The surface this nanobody covers is a patch of strands and loops where hydrophobic side chains lie among charged ones. It belongs to CD94, a natural killer cell antigen, here isoform X2 from the fox genus Vulpes. Every structure and binding outcome below is a prediction, and nothing has been measured.

Target sequence: MAVLLTESIQPTLSPGPITELQKGSDCCSCPKRWIGHQCNCYLFFDELKSWTESRDFCASQNSSLLHIQNRDELHFVSSSKRFYWIGVYYSKENGTWLWENGLALSQDLLQKIQTFDAKKCVIYSSSHSVLDVSCEDKHSFICKQELM

Starting nanobody: QVQLQESGGGLVQAGGSLRLSCAASGGTISDYNMGWFRQAPGKEREFVAASFVSGGSTYYADSVRGRFTISRDNAKNTVYLEMNSLKPEDTAVYYCAAEYVGGSGTADPGGGFFWGQGTQVTVSS

Modelled complex:
Amino acid sequence: MAVLLTESIQPTLSPGPITELQKGSDCCSCPKRWIGHQCNCYLFFDELKSWTESRDFCASQNSSLLHIQNRDELHFVSSSKRFYWIGVYYSKENGTWLWENGLALSQDLLQKIQTFDAKKCVIYSSSHSVLDVSCEDKHSFICKQELM
Amino acid sequence: QVQLQESGGGLVQAGGSLRLSCAASGGTISDYNMGWFRQAPGKEREFVAASFVSGGSTYYADSVRGRFTISRDNAKNTVYLEMNSLKPEDTAVYYCAAEYVGGSGTADPGGGFFWGQGTQVTVSS
Repeated sequence: MAVLLTESIQPTLSPGPITELQKGSDCCSCPKRWIGHQCNCYLFFDELKSWTESRDFCASQNSSLLHIQNRDELHFVSSSKRFYWIGVYYSKENGTWLWENGLALSQDLLQKIQTFDAKKCVIYSSSHSVLDVSCEDKHSFICKQELM
Repeated sequence: QVQLQESGGGLVQAGGSLRLSCAASGGTISDYNMGWFRQAPGKEREFVAASFVSGGSTYYADSVRGRFTISRDNAKNTVYLEMNSLKPEDTAVYYCAAEYVGGSGTADPGGGFFWGQGTQVTVSS
């Protein structure tokens, strides 16, 4: 069993064990099992749910499905190495994809997502890949709670 | 933990075909979302194709849709990438990836992708 370097770009490296993650919040403490980063708390949830189930689970935790707002955050979440639902949807009213909190997508990833099928949902991969997939597919997800 | 070994890469002329294989050991592929990624020199690794356990769905990058097909052979514990109508732009190291999701949808503790070693595909003009 190799426990060592788990998150390298080495293609064959196994991921590390489940981590009970400690707070690293700059602003305040995060709940147990949530990871702090840049005044936000994140729950990397590995149980598989549809997009809607994932969104509703995050809402039940006073949080939202991941919305990525800058490159530091993108780098941070990419360390997990899984496919995760992200909190984008196609707004028929605005004719464009938006984050669930209503903010416009402002990153280079935005350009690719804007080409996606409006009836689909979006997953993110640690290799900076986004995919439009059936919203009924089951995937892991990340909840994000903004602290201030 | 699952271990992945790719094979089937090589040199092929544009317009040609190639079939990549990814043999898995230490795990049963029916418990994993399986995928192919590729990386050209000086570029970031990019998604190519995925076969998800949920719904049996397959997905492809736009650049390969209609030309590449991902498939599984559970009896051989192997995933394939059938590549047709190859272009010089398809030249890259191709990596197999596995994401544990379990038969019941429970992810493996410590999750993430398990990567193969990669196999080189070179498409000449």

Residues are numbered sequentially along each chain, not by an antibody convention. At the start, the binder's framework Phe47 rests on the target's Ser129 and Leu131. In CDR2, Phe52 lies against target Phe83, Ile123 and His139, Ser54 against Asp137, and Tyr59 against Val133. In CDR3, Glu99 forms a salt bridge with target Arg82, Val101 and Gly105 meet Leu48, and Phe113 covers Lys81, Arg82 and Phe83. Each mutant is built from the best design so far, the incumbent, and compared with it. Edits always refer to the binder.

The first mutant carries E99R and G105K, and it ranks far lower than the start. No reliable complex is predicted. Glu99 had paired with the target's Arg82, so arginine here would put like charges together, while lysine replaces a glycine whose backbone bonded to target Leu48. Either edit could be responsible.

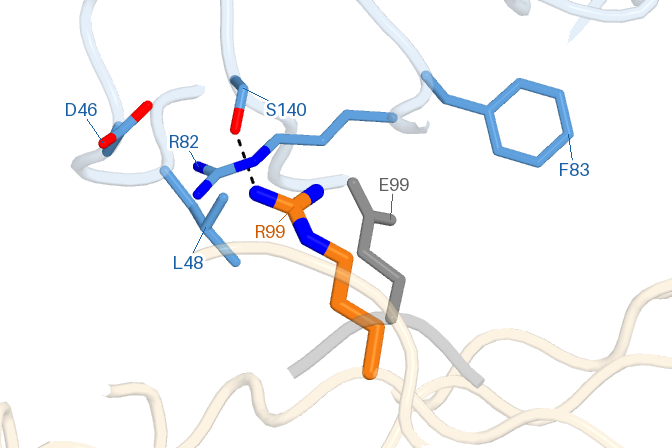
E99R near target Asp46, Arg82 and Phe83, with the old side chain gray, the new one orange and target residues blue. These views use one predicted model apiece and draw its polar contacts as dashes; only those that persist from model to model count as bonds in the text.

G112E is predicted to be harmless, ranking about level with the incumbent. The pose shifts, but the glutamate only grazes the target's Arg82, as the glycine did. An opposite charge nearby does not guarantee a salt bridge, and the starting design stays.

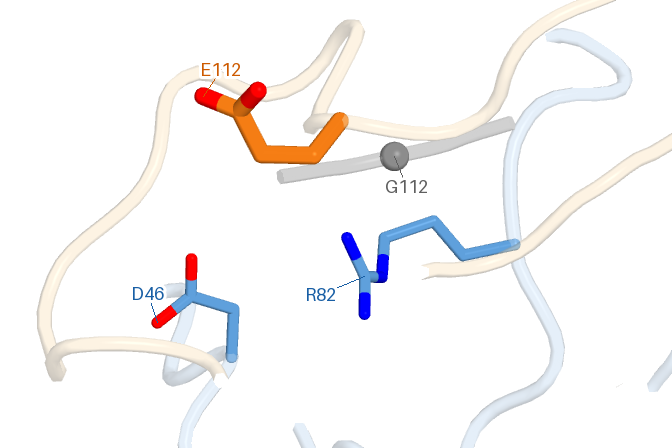
G112E beside target Asp46 and Arg82, with the old binder laid onto the new pose.

S57T with G111Q ranks higher. Gly111 only brushed the target's Arg82, whereas Gln111 makes a hydrogen bond to it that involves the backbone. Thr57 lightly touches target Asp137, where serine had no steady partner. The pose also moves, letting binder Asp62 bond to and rest against target Gln114. The extra polar contacts may explain the gain, though neither edit is tested alone. Both enter the new incumbent.

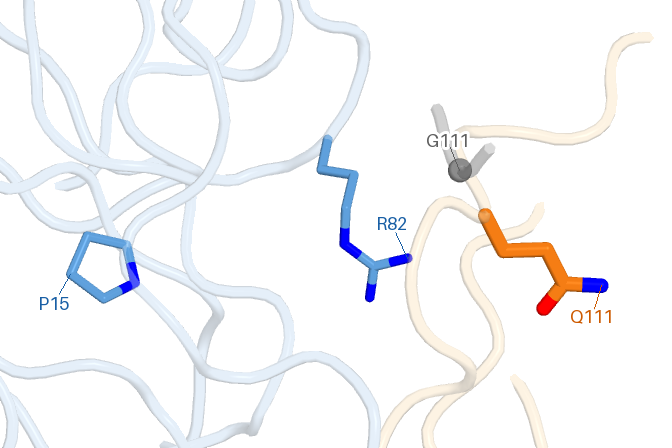
G111Q with target Pro15 and Arg82.

Combining F52I and F113L brings a large predicted loss, with no trustworthy pose. In the incumbent, Phe52 contacts the target's Phe83, Ile123, Val133 and His139, and Phe113 lies along Lys81 to Phe83, sharing a backbone hydrogen bond with Lys81. Both replacements are hydrophobic but smaller, and they may leave gaps around target Phe83. Their separate effects are unknown.

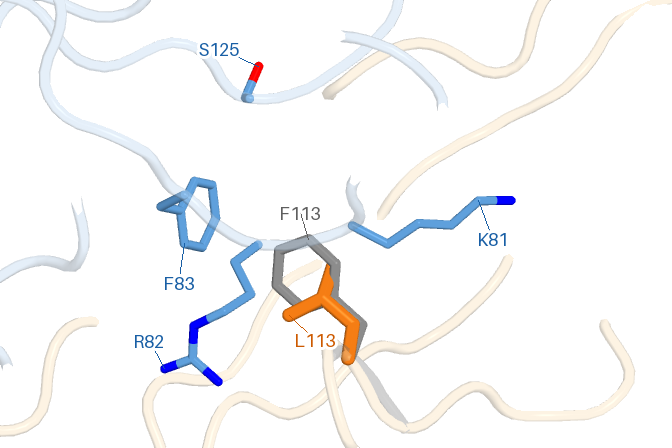
F113L, laid onto the earlier pose, near target Lys81, Arg82 and Phe83.

The pair S54E and G110P is predicted to be very harmful. Ser54 made only slight contact with the target's Asp137, and glutamate now presses a second negative charge against it. Gly110 had a backbone hydrogen bond to target Asp46, while Pro110 has one to Arg82 instead. Binder Phe37 also loses contact with target Phe83. Charge repulsion is a plausible cause, as is proline's restriction of the loop.

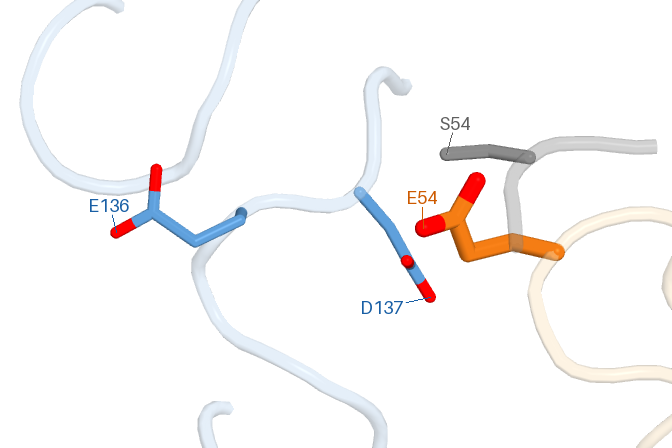
S54E next to target Glu136 and Asp137.

T106V, on its own, gives a predicted gain. Threonine had no stable contact, but valine settles against the target's Arg33, Leu43 and Phe45. The two side chains have nearly the same shape, with a methyl replacing a hydroxyl, so the likely benefit is a better match to a nonpolar patch. As the pose shifts, the backbones of binder Ser104 and Gly105 gain hydrogen bonds to target Asp46. Val106 joins the incumbent.

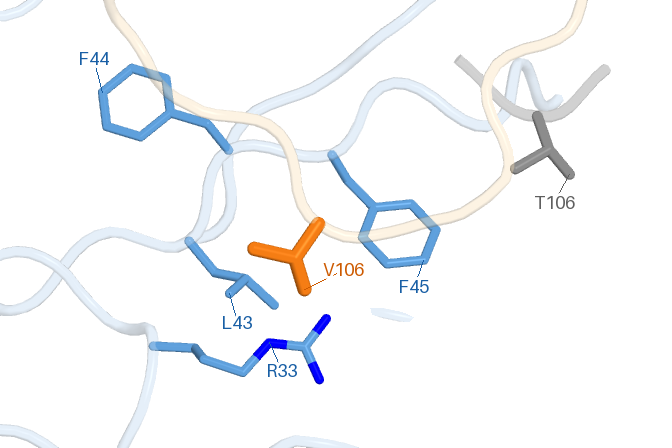
T106V among target Arg33, Leu43 and Phe45, with the old binder laid onto the new pose.

With F52L and G55T, the design ranks much lower. Phe52 spanned the target's Phe83, Ile123 and His139, but leucine reaches only His139. Thr55 adds a faint touch on target Asp137 where glycine had none, and binder Glu99 loses its hydrogen bond to the backbone of target Phe83. The lost contacts suggest that leucine underfills this site, although G55T may contribute.

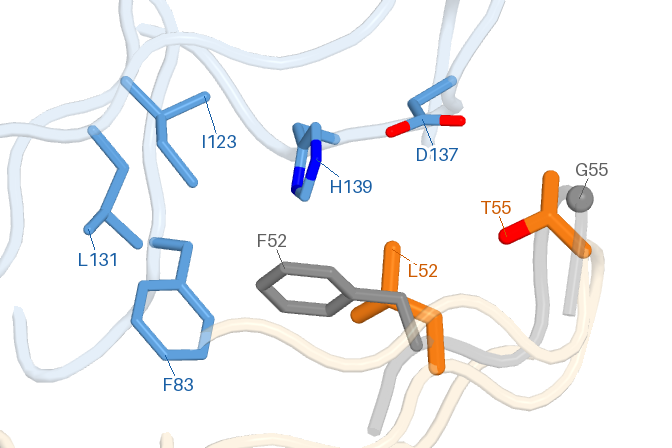
F52L and G55T with target Phe83, Ile123, Asp137 and His139.

A mutant bearing F52G and G112R also falls far below the incumbent, and the complex cannot be placed with confidence. Glycine removes the whole ring that lay on the target's Phe83, Ile123 and His139. Arginine brings positive charge to a position that skims target Lys81 and Arg82. Both are chemically unpromising, and this pairing cannot separate them.

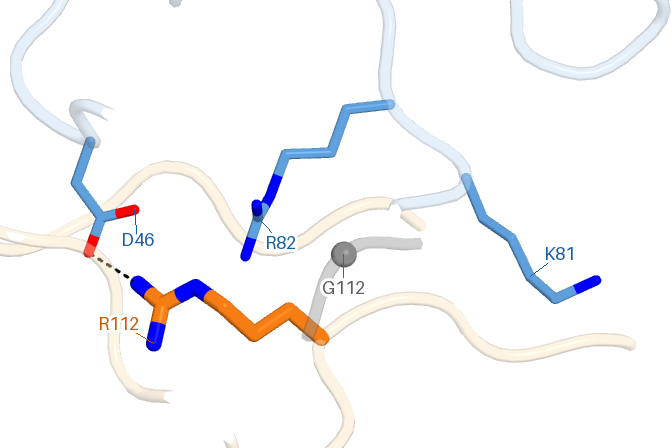
G112R near target Asp46, Lys81 and Arg82.

G103P plus G112N produces a steep predicted loss. Asn112 leans on the target's Arg82 more than glycine did, but Pro103 gives up glycine's light contact with target Asp46 and Glu47. The pose shifts, and the backbone bonds from binder Ser104 and Gly105 to Asp46 disappear. Proline may prevent the loop from taking the shape those bonds require.

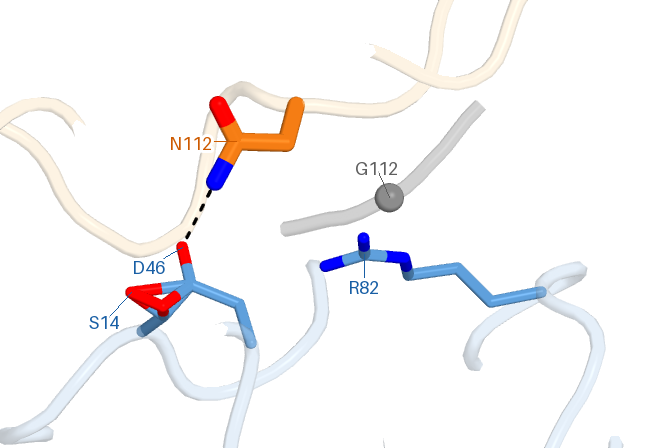
G112N beside target Asp46 and Arg82, with the old binder laid onto the new pose.

Y100F together with G112L ranks far lower. Tyr100 had a backbone hydrogen bond to the target's Arg82, whereas Phe100 has no lasting contact. Leu112 goes beyond glycine's glancing touch to lie on target Asp46 and Arg82, yet binder Phe113 loses its backbone bond to Lys81. Hydrophobic bulk against charged residues seems a poor exchange for two hydrogen bonds, whichever edit causes their loss.

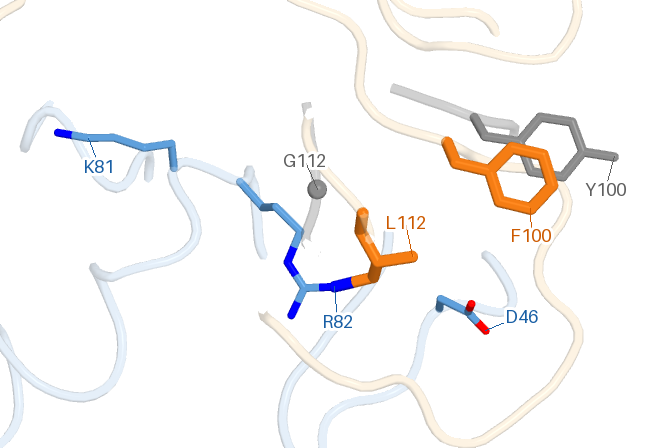
G112L and Y100F with target Asp46, Lys81 and Arg82.

Next come Y59T and G103P, predicted to be strongly harmful. Tyr59 rested on the target's Val133 and bonded to Asp137, while the shorter threonine meets Leu131. Pro103 again has no steady contact, and the pose moves. Binder Gly105 regains its original backbone bond to target Leu48, but it and Ser104 lose their bonds to Asp46. Both mutants with Pro103 lose these same bonds, which casts suspicion on the proline.

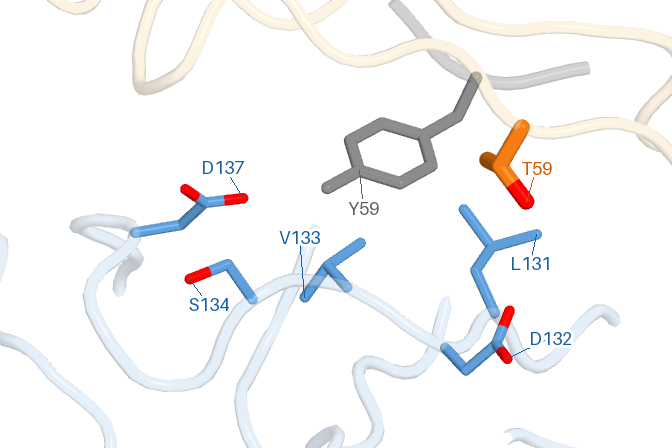
Y59T near target Leu131, Val133 and Asp137.

Y59S and F113V together rank higher. Ser59 exchanges tyrosine's contacts with the target's Val133 and Asp137 for one with Leu131. Val113 stays against target Lys81 and Arg82 but gives up the Phe83 contact and the backbone bond to Lys81. The new contacts are elsewhere: binder Pro109 meets target Ser79, and Gly110 forms backbone-to-backbone hydrogen bonds with Ser79 and Ser80. A smaller residue at 113 may let the loop settle against this helical stretch. Both edits are carried forward.

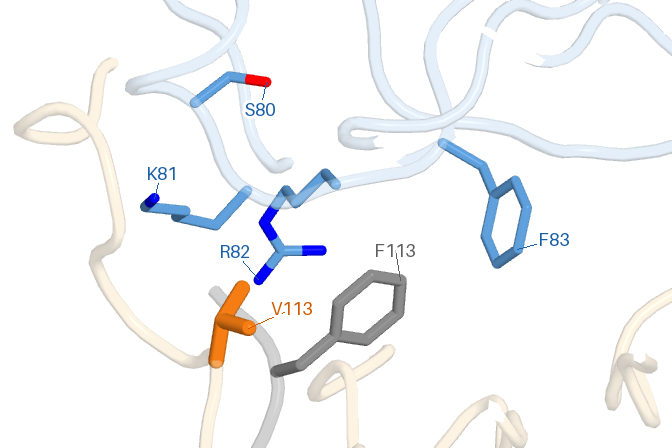
F113V alongside target Ser80, Lys81, Arg82 and Phe83.

V106W with P109I is a large predicted loss, leaving no dependable pose. Val106 fitted against the target's Arg33, Leu43 and Phe45, and Pro109 against Ile35, Phe44 and Ser79. Tryptophan may be too large for the first site, and isoleucine lacks the ring that constrains the backbone at the second. Hydrophobic character alone appears insufficient for this pair of positions.

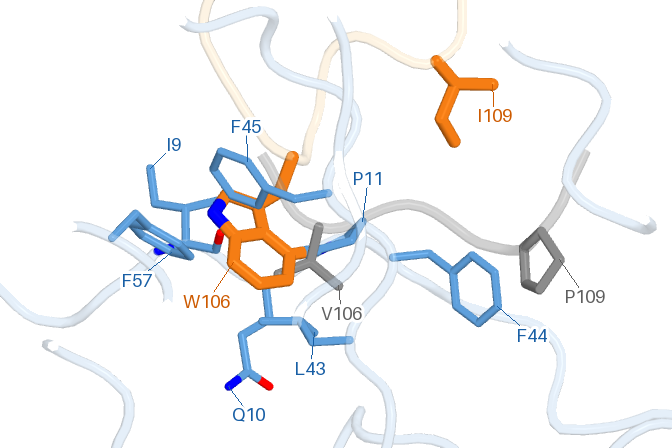
V106W and P109I near target Leu43, Phe44 and Phe45.

The single edit G105Y ranks far below the incumbent, and no convincing complex emerges. Gly105 had used its backbone to hydrogen-bond with the target's Asp46. Such a close approach probably leaves little room for a large side chain, or needs backbone angles that favor glycine. The earlier mutant containing G105K fits either reading.

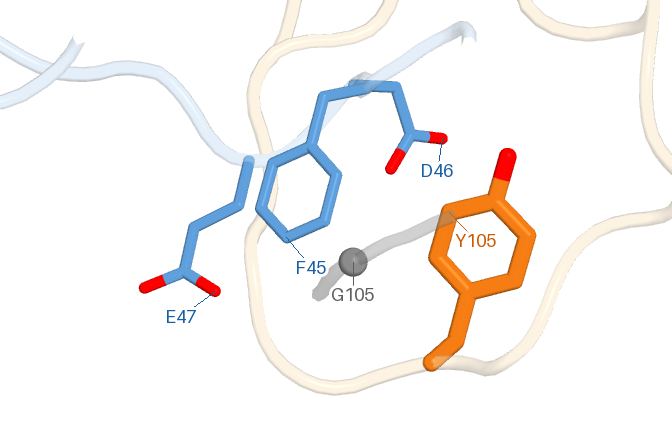
G105Y, laid onto the earlier pose, beside target Phe45, Asp46 and Glu47.

F52L returns with G112E, and the pair is predicted to be severely harmful. The binding mode becomes uncertain. Phe52 had been touching the target's Phe83, Ile123, Leu131 and His139, while Gly112 scarcely reached Arg82. Since G112E alone was harmless in the starting design, losing the ring is the likelier cause, although the background has changed.

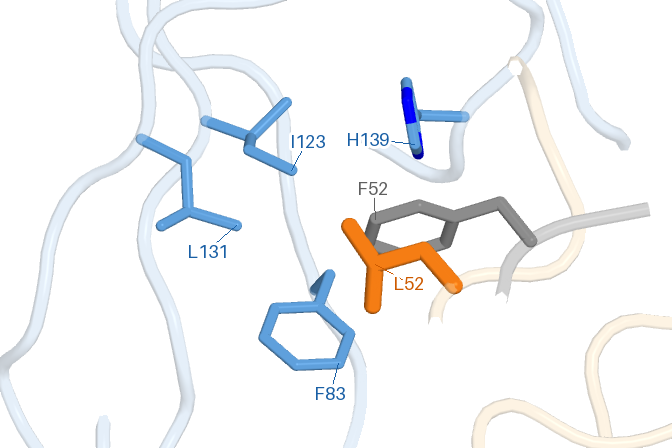
F52L among target Phe83, Ile123, Leu131 and His139.

G103S alone ranks much lower, with no well-defined pose. Gly103 only skims the target's Asp46 and Glu47, so its contacts do not explain the size of the loss. With both serine and proline faring badly here, a reasonable inference is that the loop needs glycine's conformational freedom.

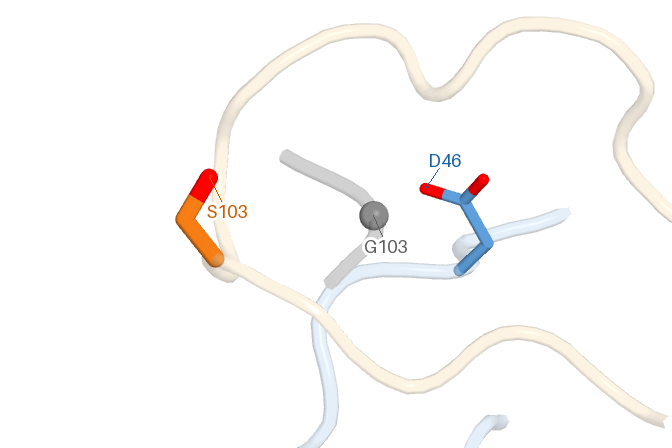
G103S, laid onto the earlier pose, near target Asp46.

For S104A and G112A, the outcome is a heavy predicted loss, again without a reliable complex. Ser104 bonded to the target's Asp46 through the backbone, which alanine could in principle still do, and Gly112 hardly touched Arg82. The contacts offer no clear explanation. One or both edits may alter the loop's preferred shape.

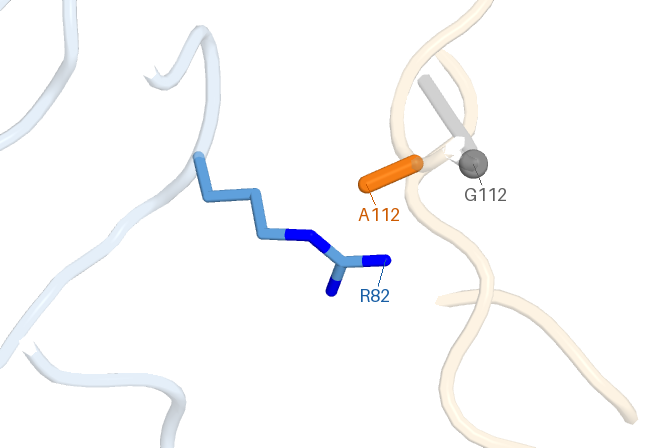
G112A, laid onto the earlier pose, next to target Arg82.

The reversion S59Y leaves the ranking essentially unchanged. Tyrosine keeps serine's contact with the target's Leu131 and adds Val133, to no clear advantage, so Ser59 stays. Because either residue serves here, the earlier gain from Y59S and F113V probably comes mainly from F113V.

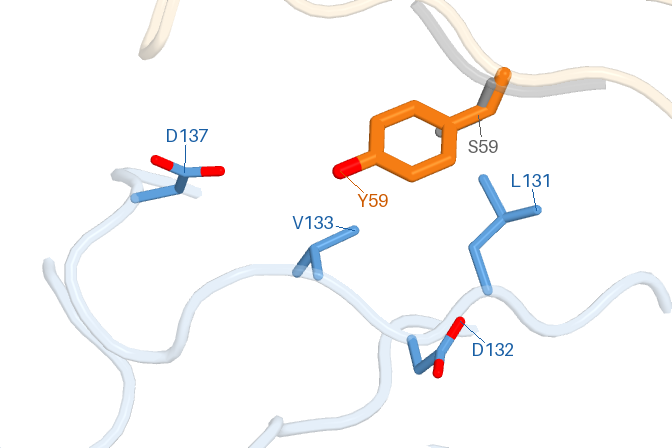
S59Y with target Leu131, Val133 and Asp137.

The best design overall carries S57T, Y59S, T106V, G111Q and F113V. It ranks far higher than the start, and its interface is predicted with confidence.

Final nanobody: QVQLQESGGGLVQAGGSLRLSCAASGGTISDYNMGWFRQAPGKEREFVAASFVSGGTTSYADSVRGRFTISRDNAKNTVYLEMNSLKPEDTAVYYCAAEYVGGSGVADPGQGVFWGQGTQVTVSS

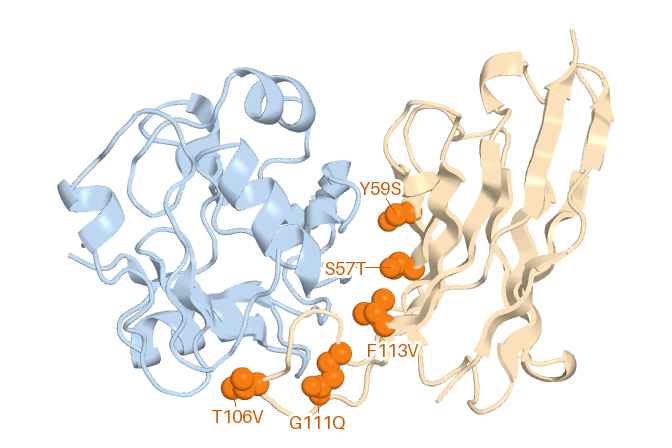
The whole final complex, with the target pale blue, the binder pale orange and side chains that differ from the start as orange spheres.

Against this target, the predictions favor two hydrophobic patches covered and a CDR3 held by hydrogen bonds. On the patch around target Phe83, Ile123 and Leu131, keep the binder's Phe52, supported by Phe47 and Ala50. Every mutant that replaces this ring ranks far lower, though each carries a second edit. On the other patch, compact nonpolar residues are favored: binder Val106 against target Leu43 and Phe45, and Pro109 against Ile35 and Phe44.

The target's Arg82 is served by an acidic side chain at binder position 99 and by backbone hydrogen bonds at Tyr100 and Gln111, with valine apparently preferred to phenylalanine at 113. Binder Ser104, Gly105, Ala107 and Gly110 use backbone bonds to hold target Asp46, Phe44, Ser79 and Ser80. Position 59 accepts serine or tyrosine, and no substitution at 112 appears in an improved design.

The clearest things to avoid, in these predictions, are replacing the binder's Gly103 or Gly105. Paired edits also argue, less firmly, against bulk at 106, proline at 110, positive charge facing target Arg82 and negative charge facing target Asp137.